# Shaping a nanobody against a DUF6894 protein

The starting design is a nanobody whose three binding loops, CDR1 to CDR3, sit across helices, strands and loops of a DUF6894 domain-containing protein from Methylobacterium soli. All complexes here are modelled, and the binding outcomes are predictions drawn from them, not measurements.

Target sequence: MPRYTFTVVFGTEAVEQPFVRSLGDADAAWQAARVMIRELMTATADARLISAAMIVTDAAGEIVFELPFAEVMT

Starting binder: QVQLVESGGGLVQAGGSLRLSCAASRSESFIIKMGWYRQAPGKQRELVADITFLGITKYADSVKGRFTIARDNAKNTAYLQMNSLKPEDTAVYYCNAEILGRGKAKLWGQGTQVTVSS

The two are predicted to dock like this:
Amino acid sequence: MPRYTFTVVFGTEAVEQPFVRSLGDADAAWQAARVMIRELMTATADARLISAAMIVTDAAGEIVFELPFAEVMT
Amino acid sequence: QVQLVESGGGLVQAGGSLRLSCAASRSESFIIKMGWYRQAPGKQRELVADITFLGITKYADSVKGRFTIARDNAKNTAYLQMNSLKPEDTAVYYCNAEILGRGKAKLWGQGTQVTVSS
Repeated sequence: MPRYTFTVVFGTEAVEQPFVRSLGDADAAWQAARVMIRELMTATADARLISAAMIVTDAAGEIVFELPFAEVMT
Repeated sequence: QVQLVESGGGLVQAGGSLRLSCAASRSESFIIKMGWYRQAPGKQRELVADITFLGITKYADSVKGRFTIARDNAKNTAYLQMNSLKPEDTAVYYCNAEILGRGKAKLWGQGTQVTVSS
């Protein structure tokens, strides 16, 4: 199964806890990112998360997508 | 499986300092929040301090100005600097972590004894 790296960013700064999942394809990675964002927003209740985004890269280091936290809220 | 490795406790005279450390054993986990609770004999476990992955801290009123919590996200490690220790700070200190993908369940360390002699 392909490996994807998930990184949370605020503007120009990355949170230094990238994490990896093996998922079937990019659509699976996108769905997983949405679930992860909801969990982070529920657990921390920090208003700054509205300006955060999740960047997902593949095993080659190429960006597959960027998902703003604000877009998952609705 | 993630485990919390605690260190830094011990015996100290009143007015002294100690530094507690808590490290998550696996670097692949995303730690949302880390902190310490403490429990003295015959008392309920109480929050001492915690810190989110964004650096937002919370302290019990009894330790404000004396204790400082910090976090190194790259190492998945939290530190509790305890200054101006008092006999009433004597307790077992438990590291706690909230990990992405575990729901609301909290992971607990084994506890570290801190004893402050008068």

Residues are numbered sequentially along each chain, without an antibody numbering scheme.

In CDR1, binder Phe30 rests against target Gln17, Phe19 and Leu40. In CDR2, binder Phe53 meets target Val15, Leu40, Thr44 and Leu49, while its neighbour Leu54 reaches target Phe10. In CDR3, binder Leu100 lies against target Phe19, Met36, Glu39 and Leu40. Each loop also makes backbone hydrogen bonding part of its contact.

## 1. Positions 29, 54 and 101

The first mutant has glycine in place of Ser29, histidine in place of Leu54 and aspartate in place of Gly101. Its predicted affinity comes out far behind the starting design's.

Originally, Ser29 only grazes target Gln17, Leu54 lies against target Phe10, Asp46 and Leu49, and Gly101 makes a backbone hydrogen bond to target Glu39. The mutant cannot be placed reliably. Aspartate might repel that glutamate, but no single edit can be blamed.

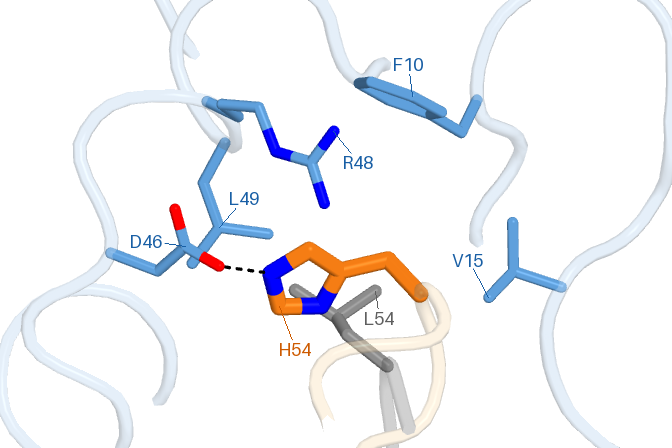
Histidine in place of Leu54, with the old side chain gray, the new one orange, and target Phe10, Val15, Asp46, Arg48 and Leu49 blue. Dashes in these pictures mark polar contacts in a single prediction; the text goes by what most predictions agree on, which may be fewer bonds.

## 2. Position 103

With tyrosine in place of Gly103, the binder is predicted to hold the target far less firmly than the starting design does.

Gly103 merely brushes target Glu39, yet the mutant has no dependable pose. Glycine allows tight spacing and unusual backbone angles, and CDR3 may need either here.

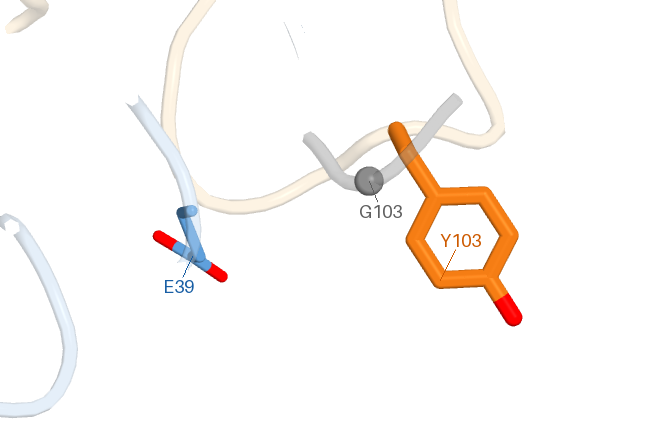
Tyrosine in place of Gly103, with target Glu39.

## 3. Position 28

The mutant with aspartate in place of Glu28 is set against the starting design, and its computed binding is about the same.

Glu28 lightly touches target Phe19, and aspartate skims target Phe19, Val20 and Arg21. Binder Ala74 gains contact with target Glu16, to no evident benefit. Keeping the charge at a peripheral site probably changes little, and the edit is not kept.

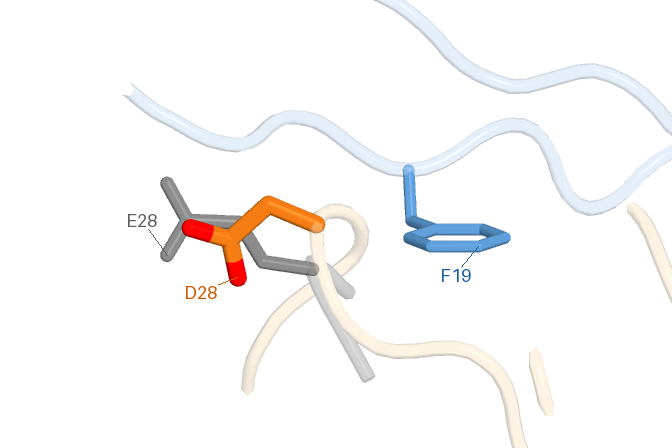
Aspartate in place of Glu28, with target Phe19.

## 4. Position 29

With histidine in place of Ser29, predicted affinity comes out about even with the starting design's.

Both side chains only graze target Gln17, which suggests that the ring finds room but no useful partner. Serine stays.

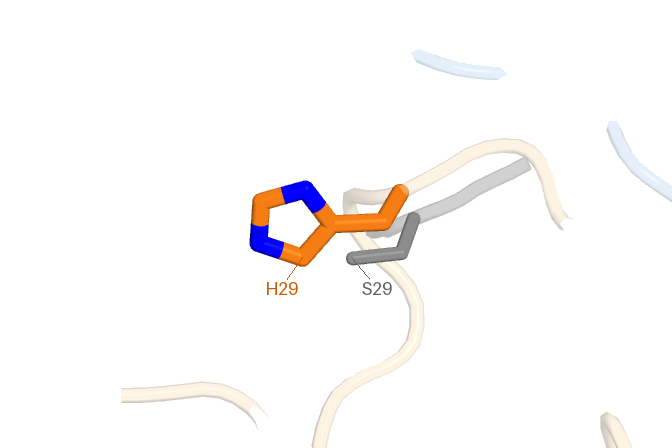
Histidine in place of Ser29 on the binder.

## 5. Position 54

With phenylalanine in place of Leu54, the binder is expected to hold the target far less firmly than the starting design does.

Leucine fits against target Phe10, Asp46 and Leu49 and makes a backbone hydrogen bond to target Arg48. No trustworthy pose emerges for the mutant. Although the site is partly nonpolar, a rigid ring may be too bulky for it.

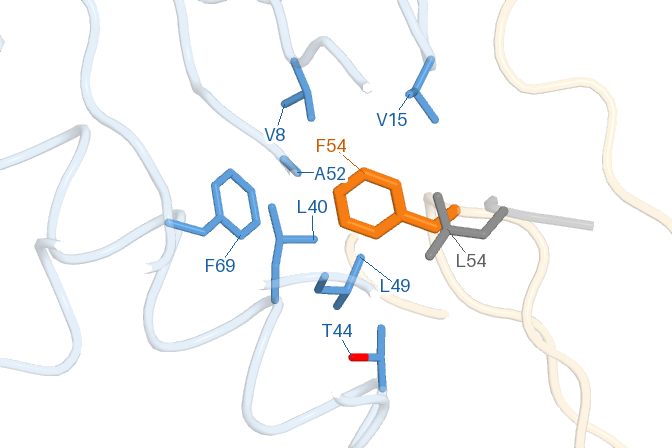
Phenylalanine in place of Leu54, with target residues including Val15, Leu40, Thr44 and Leu49.

## 6. Position 98

The mutant with leucine in place of Glu98 is compared with the starting design, and its modelled binding is essentially indistinguishable.

Either residue makes only glancing contact with target Ala43, so the charge at this CDR3 position seems to matter little. The edit is dropped.

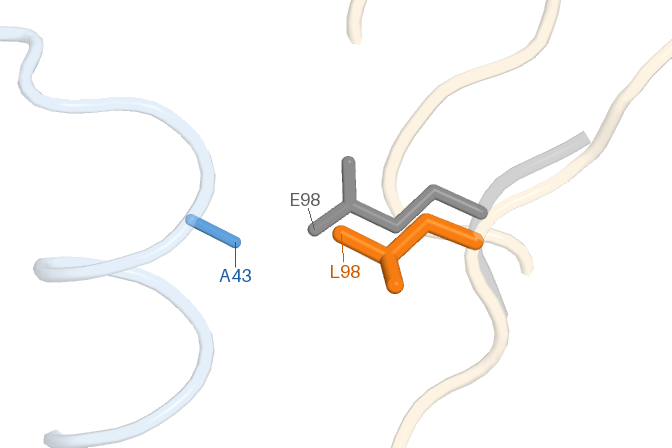
Leucine in place of Glu98, with target Ala43.

## 7. Position 103

With tryptophan in place of Gly103, predicted affinity comes out behind the starting design's.

The glycine sits at the fringe of target Glu39, and the mutant's placement is uncertain. As with tyrosine, an aromatic ring may disturb the loop, though the contacts do not explain why the larger ring costs less.

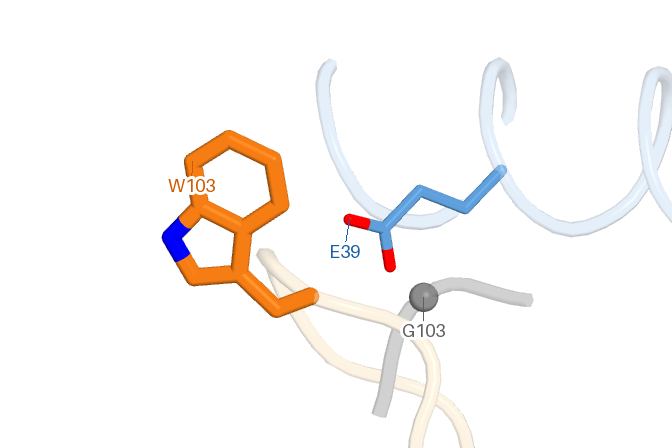
Tryptophan in place of Gly103, with target Glu39.

## 8. Positions 30, 31 and 103

With tryptophan in place of Phe30, leucine in place of Ile31 and alanine in place of Gly103, the binder is predicted to hold the target far less firmly than the starting design does.

Before the edits, Phe30 nestles among target Gln17, Phe19 and Leu40, Ile31 makes a backbone hydrogen bond to that glutamine, and Gly103 skims target Glu39. The mutant yields no reliable pose. Crowding in CDR1 and strain in CDR3 are both plausible.

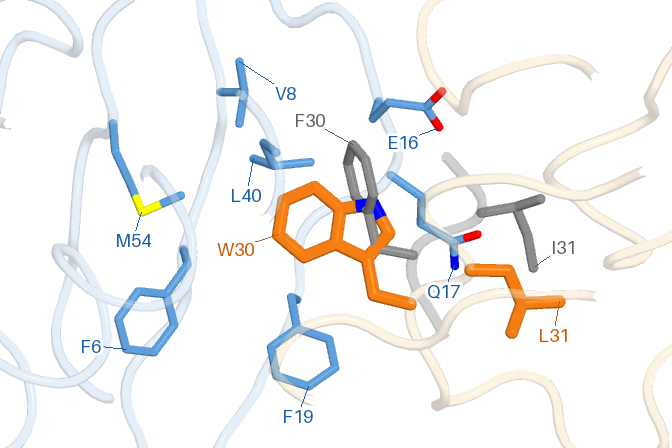
Tryptophan in place of Phe30 and leucine in place of Ile31, with target residues including Gln17, Phe19 and Leu40.

## 9. Position 54

The mutant with threonine in place of Leu54 is set against the starting design, and its predicted binding is superior.

Threonine keeps the contacts with target Phe10, Asp46 and Leu49 and the backbone hydrogen bond to target Arg48. It adds contact with target Thr44 and a hydrogen bond to target Asp46, which binder Ile56 now also touches. A small side chain bearing both a methyl and a hydroxyl seems to suit this mixed surface. This becomes the best design so far.

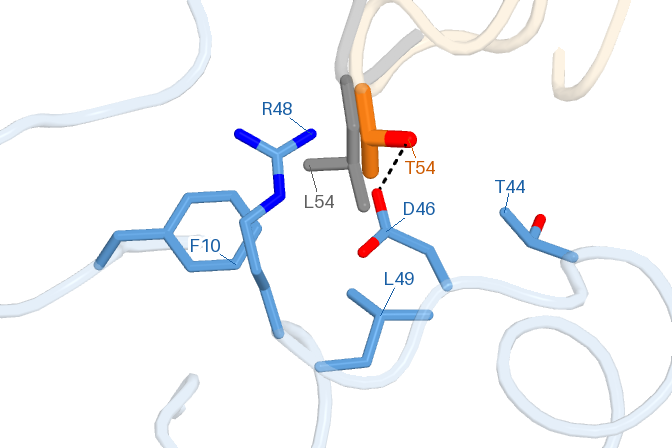
Threonine in place of Leu54, with target Phe10, Thr44, Asp46, Arg48 and Leu49.

## 10. Positions 30, 53 and 100

This mutant adds threonine in place of Phe30, methionine in place of Phe53 and tryptophan in place of Leu100. Its computed affinity comes out far behind that of the best design so far.

The original side chains all converge on target Leu40, and the mutant cannot be positioned with confidence. Reshaping every loop at once probably disrupts this hydrophobic centre, but each edit's share is unknown.

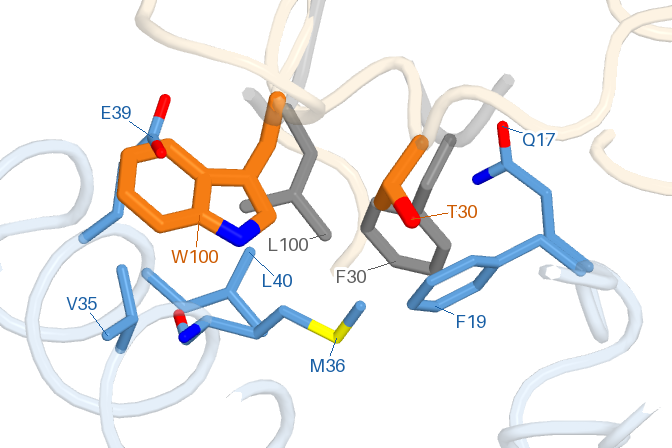
Tryptophan in place of Leu100 and threonine in place of Phe30, overlaid on the earlier pose, with target residues including Phe19, Met36 and Leu40.

## 11. Position 100

With phenylalanine in place of Leu100, the modelled binder holds the target less firmly than the best design so far.

The ring meets the same target residues as leucine: Phe19, Met36, Glu39 and Leu40. However, binder Ile32 loses target Leu40, and binder Gly101 loses its backbone hydrogen bond to target Glu39. The extra bulk appears to displace its neighbours, and leucine stays.

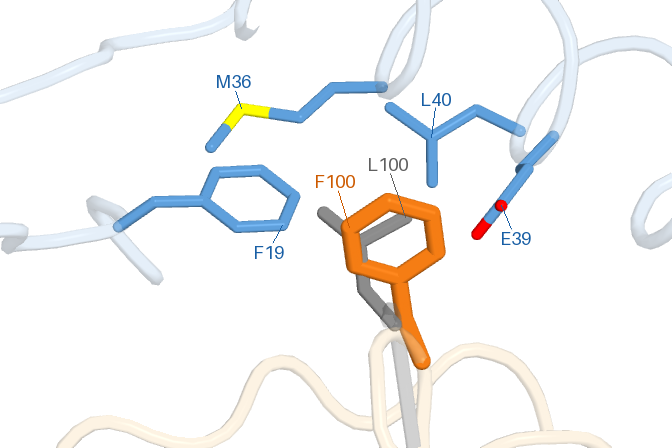
Phenylalanine in place of Leu100, with target Phe19, Met36, Glu39 and Leu40.

## 12. Position 32

The mutant with glutamate in place of Ile32 is set against the best design so far, and its predicted binding is far inferior.

Isoleucine lies along target Glu39, Leu40 and Ala43, whereas the mutant finds no convincing pose. A carboxylate here would probably have to shed water against nonpolar groups while facing another negative charge.

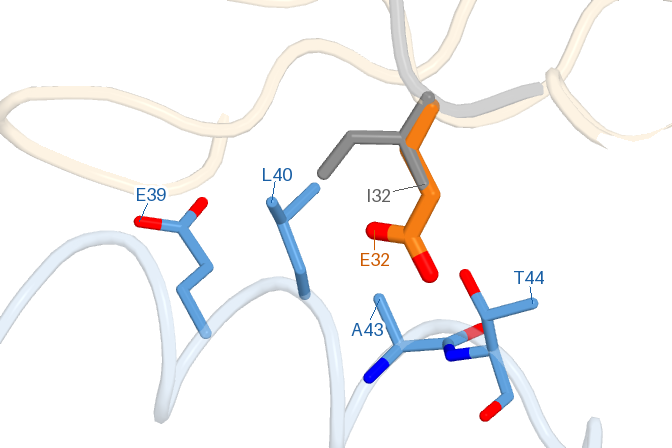
Glutamate in place of Ile32, overlaid on the earlier pose, with target Glu39, Leu40, Ala43 and Thr44.

## 13. Position 56

With arginine in place of Ile56, predicted affinity comes out ahead of the best design so far.

Isoleucine's contact with target Asp46 gives way to a hydrogen bond to the backbone of target Ala45. Arginine's reach and donor groups likely suit this target loop, although no salt bridge to the aspartate appears. Arg56 is carried forward with Thr54.

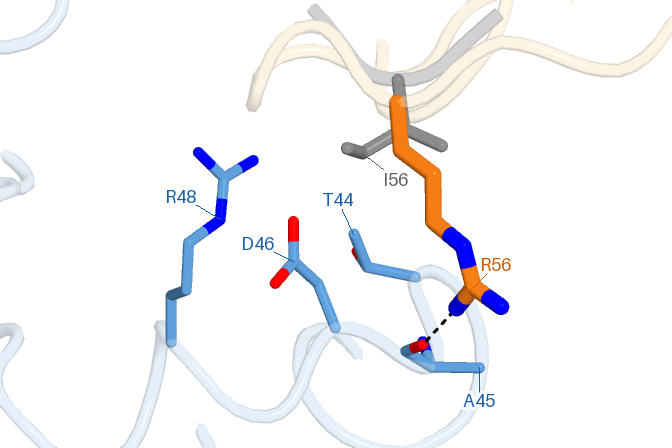
Arginine in place of Ile56, with target Thr44, Ala45, Asp46 and Arg48.

## 14. Position 101

With asparagine in place of Gly101, the binder is expected to hold the target far less firmly than the best design so far.

The backbone hydrogen bond to target Glu39 disappears, and asparagine finds no lasting partner. Binder Leu100 loses target Phe19, and binder Thr54 loses target Thr44. New contacts from binder Ile32 to target Thr44 and binder Lys104 to target Ala43 apparently cannot compensate.

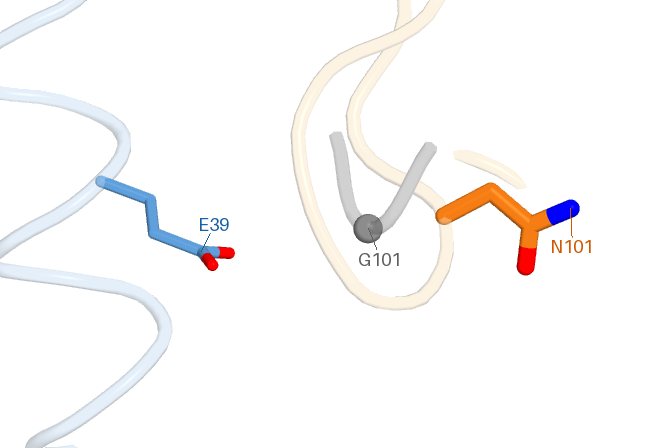
Asparagine in place of Gly101, with target Glu39.

## 15. Position 100

Phenylalanine in place of Leu100 returns, now alongside Thr54 and Arg56. Against the best design so far, its computed binding is far inferior.

Leucine sits against target Phe19, Met36, Glu39 and Leu40, but this time the mutant's pose is too uncertain to read. The ring may again crowd its neighbours; the larger penalty is unexplained.

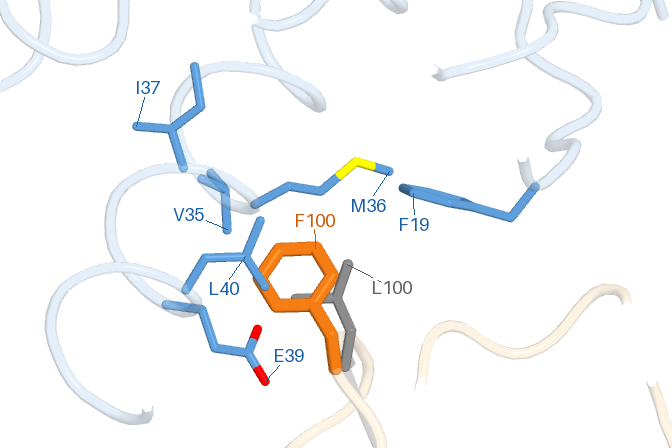
Phenylalanine in place of Leu100, overlaid on the earlier pose, with target residues including Phe19, Val35, Met36 and Glu39.

## 16. Positions 100, 101 and 104

This mutant combines phenylalanine in place of Leu100, asparagine in place of Gly101 and tyrosine in place of Lys104. Its predicted affinity comes out ahead of the best design so far, and all three edits are kept.

Phe100 retains target Phe19, Met36 and Glu39 but trades target Leu40 for Val35. Asn101 gives up the hydrogen bond to target Glu39 and brushes target Phe19 and Arg21. Tyr104 rests on target Ala43, where lysine had no stable contact. Binder Phe30, Ile31 and Ile32 gain packing against target Met36, Gln17 and Thr44, respectively.

The first two edits each hurt alone, so CDR3 may settle differently when they come together. Tyrosine is never tested alone and cannot be given sole credit.

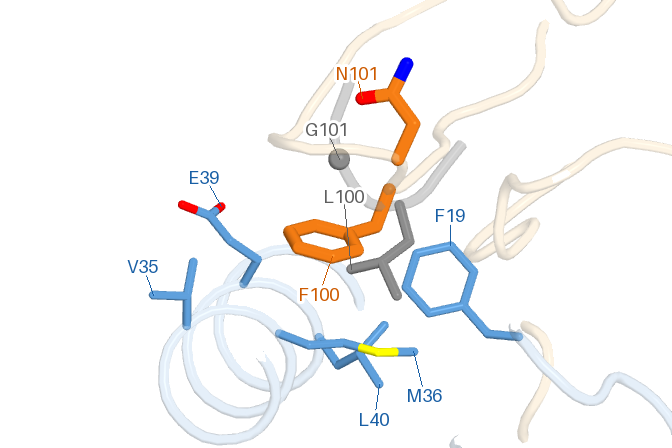
Phenylalanine in place of Leu100 and asparagine in place of Gly101, with target Phe19, Val35, Met36, Glu39 and Leu40.

## The resulting design and what the target wants

Mutant 16 is the best overall, carrying Thr54, Arg56, Phe100, Asn101 and Tyr104. Its predicted binding is far better than the starting design's, with moderate confidence in the modelled interface.

Final binder: QVQLVESGGGLVQAGGSLRLSCAASRSESFIIKMGWYRQAPGKQRELVADITFTGRTKYADSVKGRFTIARDNAKNTAYLQMNSLKPEDTAVYYCNAEIFNRGYAKLWGQGTQVTVSS

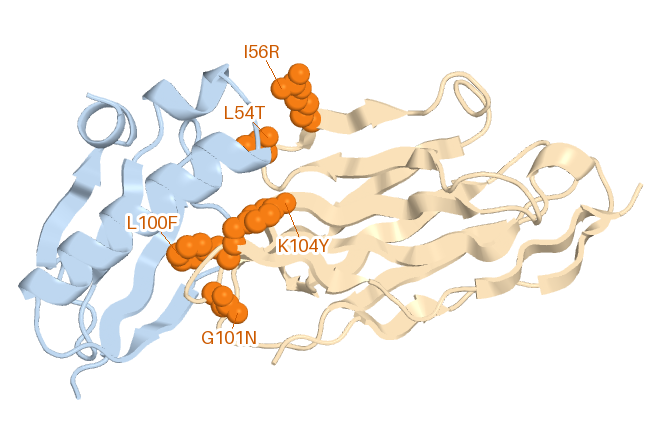
The final complex, with the target pale blue, the binder pale orange and side chains that differ from the start as orange spheres.

The predictions favor a hydrophobic centre over target Phe19, Met36, Leu40 and Leu49, supplied by aromatic residues at binder positions 30, 53 and 100 and isoleucine at 32. Around it, they favor hydrogen bonds: the backbone at 31 to target Gln17, a compact threonine at 54 to target Asp46 and, through the backbone, Arg48, and a long arginine at 56 to the backbone of target Ala45.

In CDR3, they favor Phe100, Asn101 and Tyr104 as a set, with Leu100 and Gly101 preferred over either lone edit. Binder Arg102 ends up near target Arg21, a possible repulsion that remains untested. The single edits at peripheral positions 28, 29 and 98 make little difference. The predictions argue against phenylalanine at 54, a negative charge at 32 and large aromatic side chains at 103.